The starting design is a 70-residue minibinder built from three helices, and it has no settled place on its target, a peptidyl-prolyl cis-trans isomerase from Rhodothermales. Every structure and outcome here is a computed prediction, with no binding assay behind it.

Target: MRKSLFLLPLLLLFAACDATDSDVASANSTVTVNYTGTLEDGTVFDQAQGATFNLAQTIPGFRDGVAGMRIGEQRTFVVPPEQGYGAQGVPGTIPPNATLTFEVELVDVL

Starting design: SREREELNEKLKRSIGRLLKKGITEPRVFEAFLMFYQEWAEEHGEEYTEDEIREIFEEFIEEVREALAQQ

Each mutant is made from the current lead and compared with it, beginning with the starting design.

Q: What happens when the binder's first helix gets K to F at position 12 and R to E at position 17?

A: With the binder unplaced, neither old residue has a known partner. Predicted affinity decreases, and the mutant finds no definite position either. The loss can't be assigned to one change.

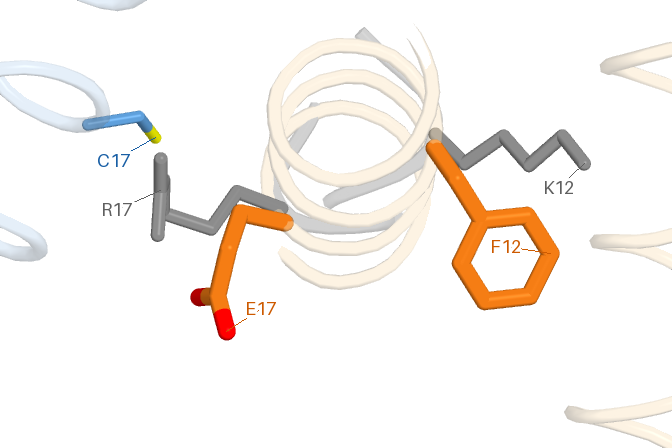
K to F at position 12 and R to E at position 17 near target C17, with old side chains gray, new ones orange and target residues blue. Throughout, dashed lines are the polar contacts of just the one model drawn; a bond that most other predictions lack is treated as absent in the text.

Q: How about R to Y at position 17, on its own?

A: This trades a positive charge with no established contact for an aromatic ring. The mutant is expected to be a weaker binder, and its placement stays uncertain.

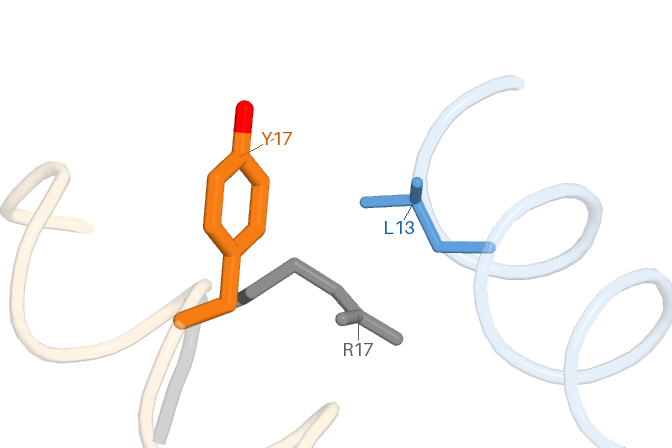
R to Y at position 17, with target L13.

Q: What does R to D at position 27 do?

A: R27, early in the second helix, has no assignable target neighbor. The calculation disfavors reversing its charge, and there are no reliable contacts to explain why.

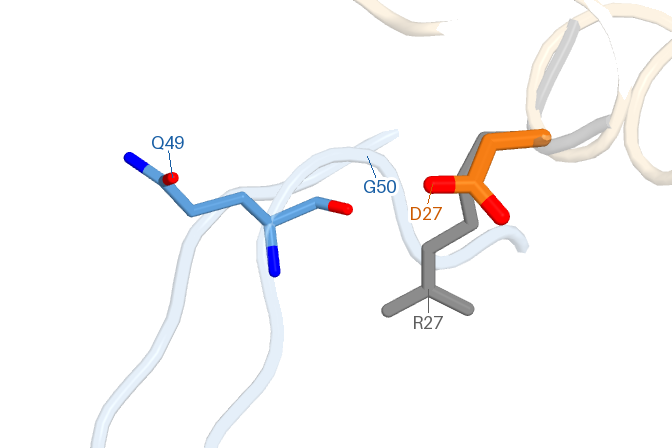
R to D at position 27, with target Q49 and G50.

Q: What about R to M at position 17 together with K to H at position 21?

A: Both old residues are basic side chains on the first helix, without known partners. Predicted affinity is lower. The pair removes positive charge, but with the binding mode unresolved, we can't tell whether that matters.

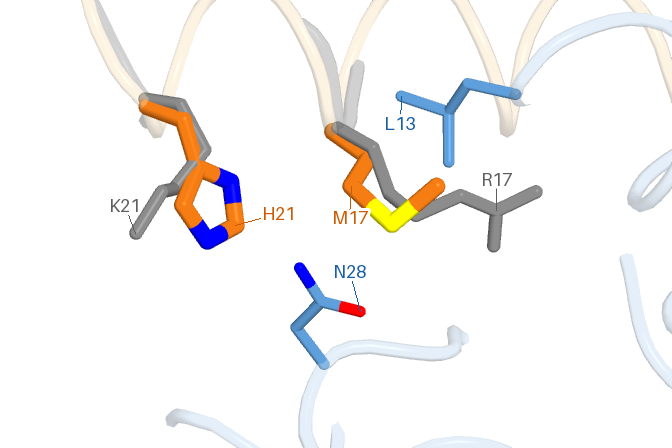
R to M at position 17 and K to H at position 21, with target L13 and N28.

Q: How does L to D at position 18 fare?

A: L18 is a hydrophobic residue of the first helix with no defined contact. The mutant is disfavored by the calculation and remains unplaced. Aspartate generally suits the body of a helix less well than leucine, which may contribute.

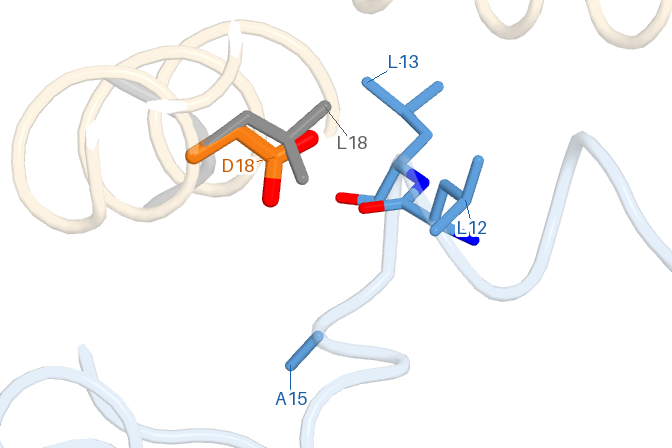
L to D at position 18, with target L12, L13 and A15.

Q: And R to V at position 27?

A: A short, branched side chain replaces the partnerless arginine. Predicted affinity decreases, again without a trustworthy interface to inspect.

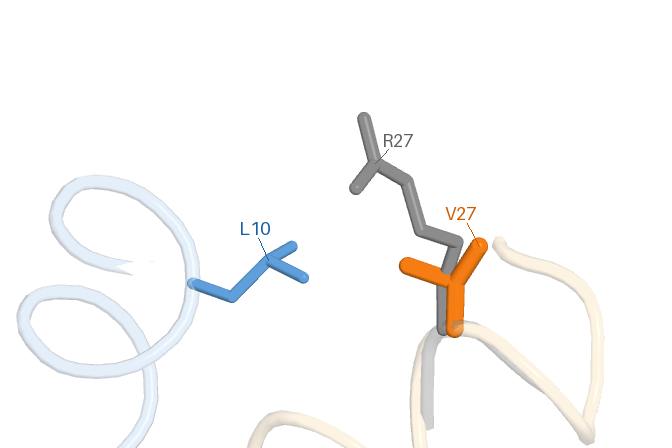
R to V at position 27, with target L10.

Q: What comes of K to V at position 12?

A: K12 has no identifiable contact to give up. Predicted affinity is essentially unchanged and the binder still doesn't settle, so the starting design remains the current lead.

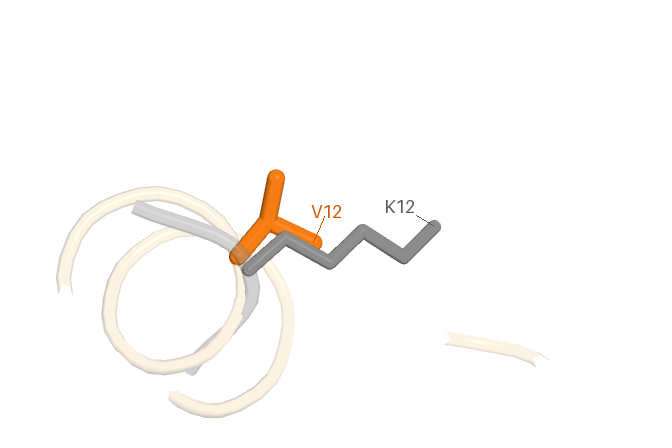
K to V at position 12, with no target residue close enough to draw.

Q: What if we combine E to L at position 9 with R to E at position 27?

A: Neither E9, in the first helix, nor R27 has a dependable partner. This mutant is expected to be a weaker binder. No clear arrangement emerges, and the two effects can't be separated.

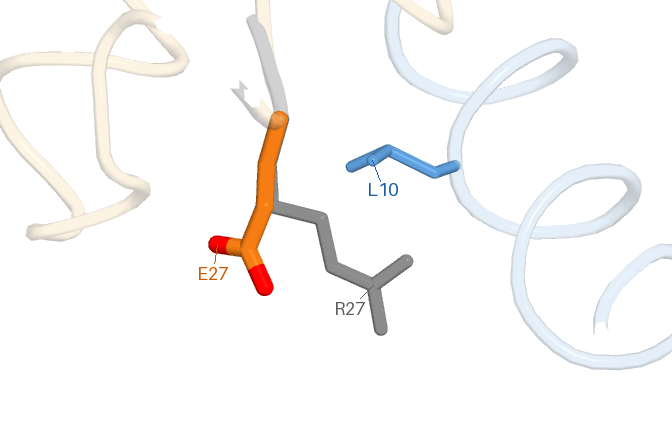
R to E at position 27, with target L10.

Q: How does the binder take R to Y at position 27?

A: The arginine, still without a known contact, gives way to a ring. Predicted affinity is lower and the placement is unclear. Acidic, aliphatic and aromatic replacements have now all been disfavored here, for no visible reason.

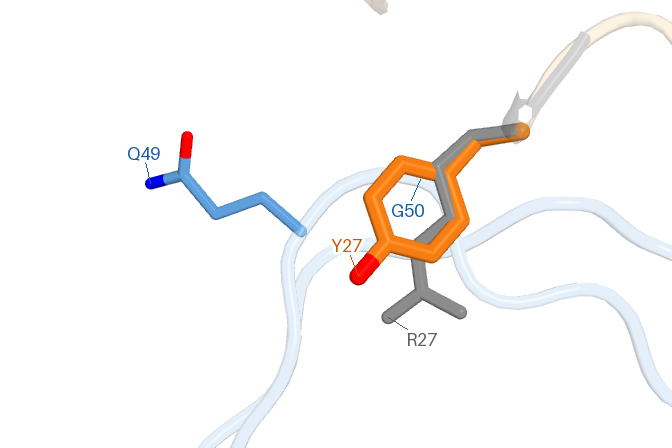
R to Y at position 27, with target Q49 and G50.

Q: What follows from M to I at position 34 plus E to D at position 51?

A: M34 is in the second helix and E51 in the third, neither with a known contact. Predicted affinity increases sharply, and this mutant becomes the current lead. The binder now has a well-defined site, mostly on the target's strands. I34 rests against target T52, while D51 makes no lasting contact. A compact, stiff isoleucine may fit the threonine better than a flexible methionine, though neither change was tested alone.

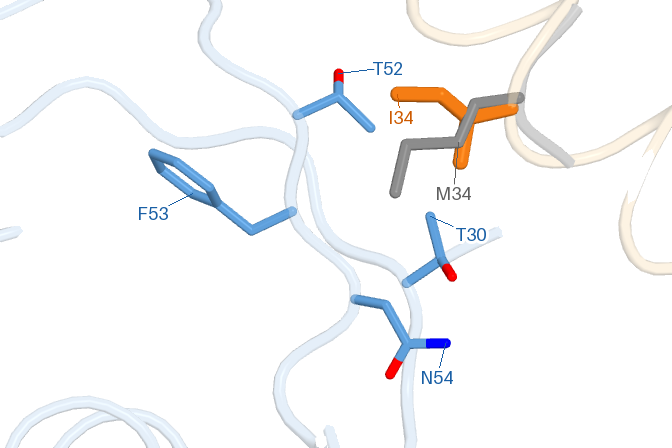
M to I at position 34, with target T30, T52, F53 and N54.

Q: What does K to Y at position 10 do?

A: In the current lead, K10 on the first helix lies against target L110. Predicted affinity is much lower, and the defined placement is lost. A broad ring may not fit where a slender lysine does, and it gives up a positive charge near the target's last residue.

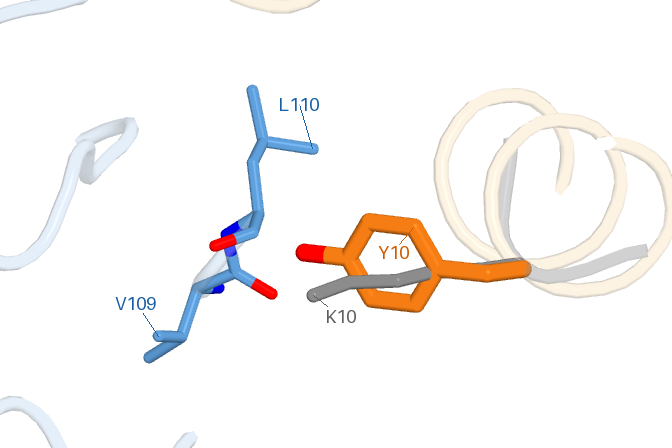
K to Y at position 10, with target V109 and L110.

Q: What about K to L at position 10 with A to T at position 31?

A: K10 touches target L110, and A31, in the second helix, sits against target T52. The calculation strongly disfavors this mutant, which no longer docks in a definite way. Losing lysine's charge and reach could be responsible, as could crowding at position 31.

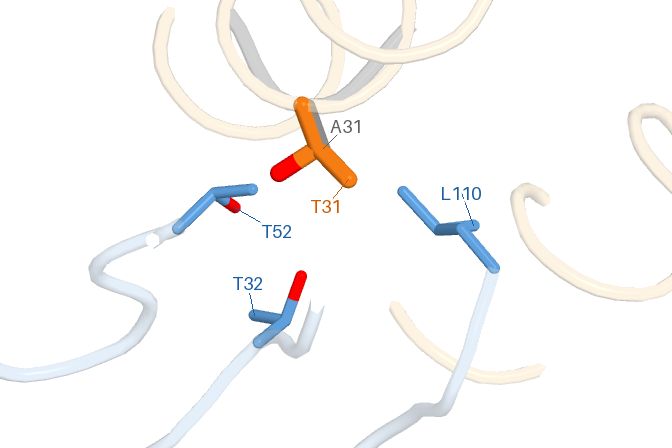
A to T at position 31, with target T32, T52 and L110.

Q: How does F to Y at position 56 play out?

A: F56 is on the third helix and has no regular contact with the target. The mutant is expected to be a stronger binder and takes over as the current lead. Y56 makes no consistent contact either. Elsewhere, binder I23 meets target V107 and binder R27 meets G50, while binder L18 leaves D108. The effect looks indirect, perhaps a small adjustment in how the helices sit together.

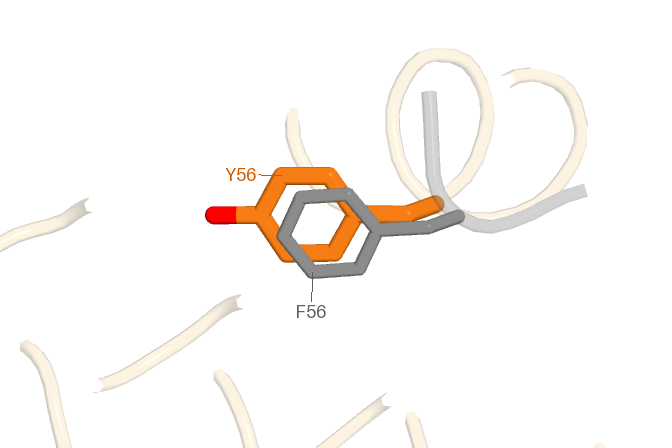
F to Y at position 56, with no target residue close enough to draw.

Q: What happens with L to Y at position 18 and A to Y at position 31?

A: L18 nestles against target T32 and V107, and A31 against T52. Predicted affinity decreases steeply, and the binder loses its seat. There is probably too little room for one or both rings against these strands, though the pair doesn't reveal which.

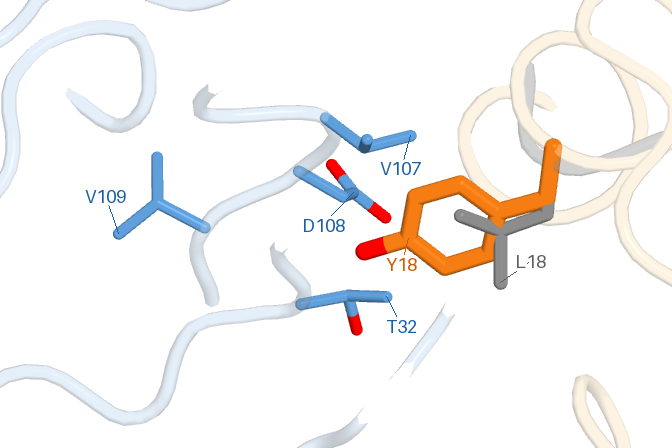
L to Y at position 18, with target T32, V107, D108 and V109.

Q: And P to N at position 26?

A: P26, near the start of the second helix, has no persistent target contact. Predicted affinity is lower. N26 gains no steady partner, the binder shifts, and its R27 loses touch with target G50. Proline's rigidity may help hold this end of the helix in place.

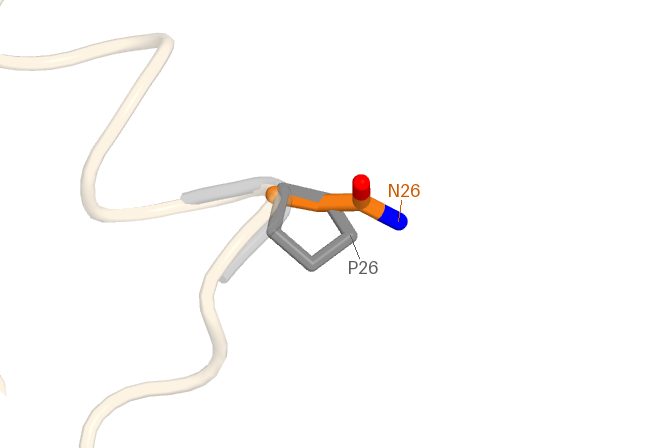
P to N at position 26, with no target residue close enough to draw.

Q: What does R to Q at position 17 do?

A: In the current lead, R17 lies against target I71 and D108 and forms a salt bridge with the latter. The mutant is expected to be a far weaker binder, with no reliable placement. Glutamine is polar but shorter and neutral, which suggests that arginine's charge and reach matter.

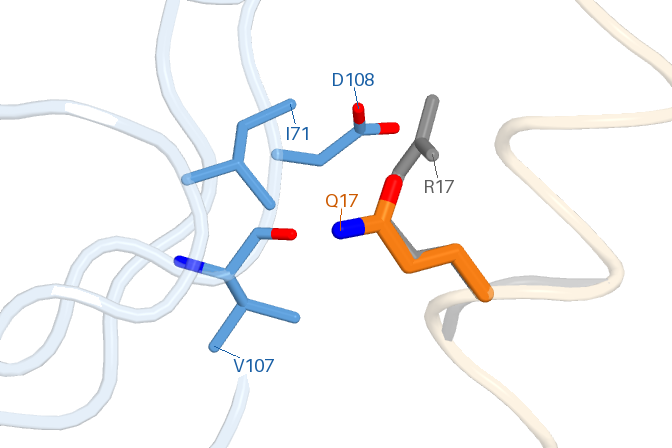
R to Q at position 17, with target I71, V107 and D108.

Q: How about R to Y at position 17 alongside E to L at position 38?

A: R17 pairs with target D108 and touches I71, while E38, on the second helix, hydrogen-bonds to target T30 and N54. Predicted affinity is far lower, and the binding mode becomes uncertain. Tyrosine can't form the salt bridge and leucine's side chain can't hydrogen-bond, so either loss could contribute.

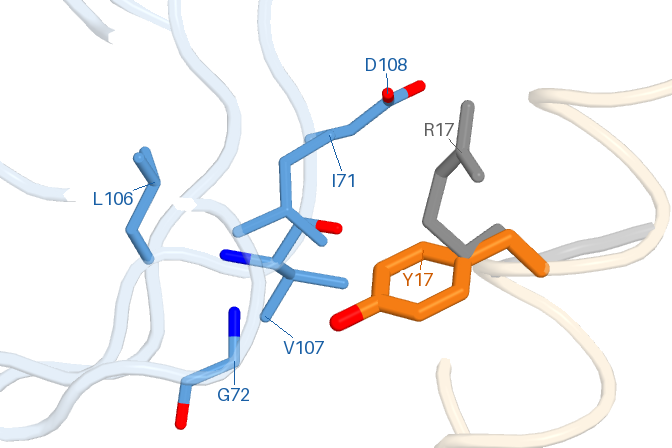
R to Y at position 17, with target I71, G72, L106, V107 and D108.

Q: What about R to E at position 17, alone?

A: This reverses the charge of the residue touching target I71 and D108. The mutant is heavily disfavored by the calculation and fails to settle. Glutamate would probably repel D108, but neutral glutamine also fared badly, so losing the arginine seems to be enough.

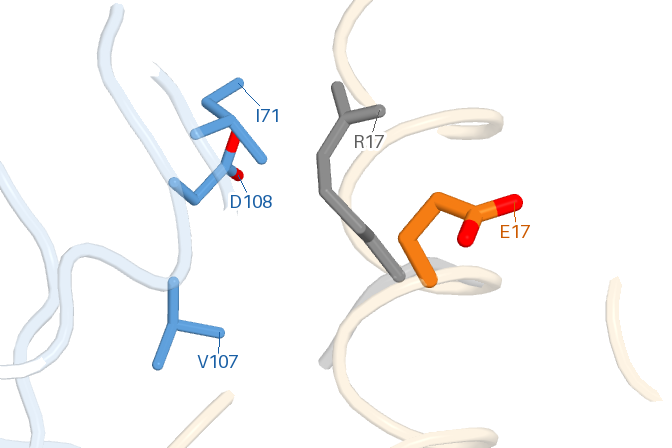
R to E at position 17, with target I71, V107 and D108.

Q: What comes of F to K at position 35?

A: F35, on the second helix, leans on target L110. Predicted affinity increases greatly, making this the current lead. K35 keeps that contact and adds a hydrogen bond to the backbone of L110. Binder K10 also gains one to the backbone of V109, while I23 leaves V107. Lysine likely suits this spot because its carbon chain can lie along the leucine while its charged tip reaches backbone oxygens at the end of the target chain.

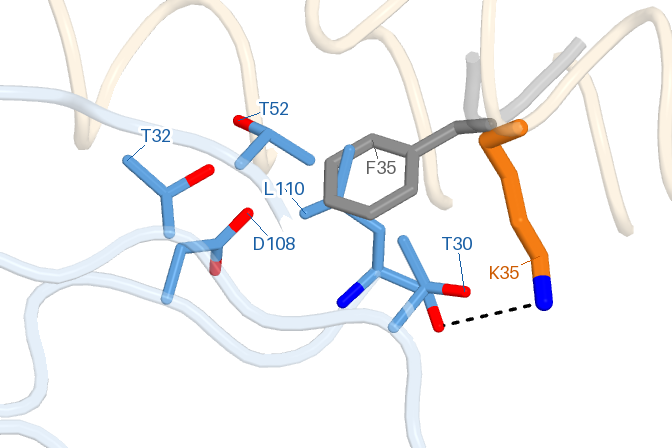
F to K at position 35, with target T30, T32, T52, D108 and L110.

That mutant is the best design overall, with a confidently modelled interface and much higher predicted affinity than the start. It carries M to I at position 34, K in place of F at position 35, E to D at position 51 and F to Y at position 56.

Final design: SREREELNEKLKRSIGRLLKKGITEPRVFEAFLIKYQEWAEEHGEEYTEDDIREIYEEFIEEVREALAQQ

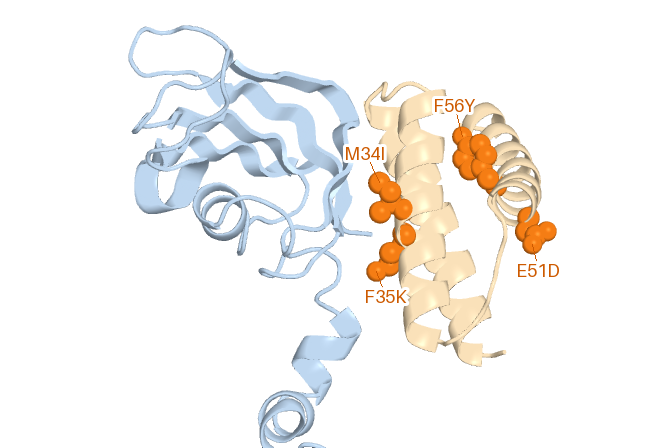
The final complex, with the target pale blue, the binder pale orange and the side chains that differ from the start as orange spheres.

So what does this target want? The predictions favor long, positively charged side chains along its final stretch. Binder R17 pairs with target D108 and touches I71, K21 pairs with E105, and K10 and K35 bond to the backbone of V109 and L110. Two more polar residues support them, with binder S14 hydrogen-bonding to D108 and E38 to T30 and N54.

Between these, the models favor modest hydrophobic side chains: binder L18 against target T32 and V107, A31 and I34 against T52, and I23 against G50. Away from direct contact, they prefer proline to asparagine at binder position 26 and tyrosine to phenylalanine at 56.

The calculations argue against giving up arginine at 17 or putting an aromatic ring at 10 or 35. Extra bulk at 18 or 31 and a hydrophobic residue at 38 also look risky, though those changes were only tested in pairs.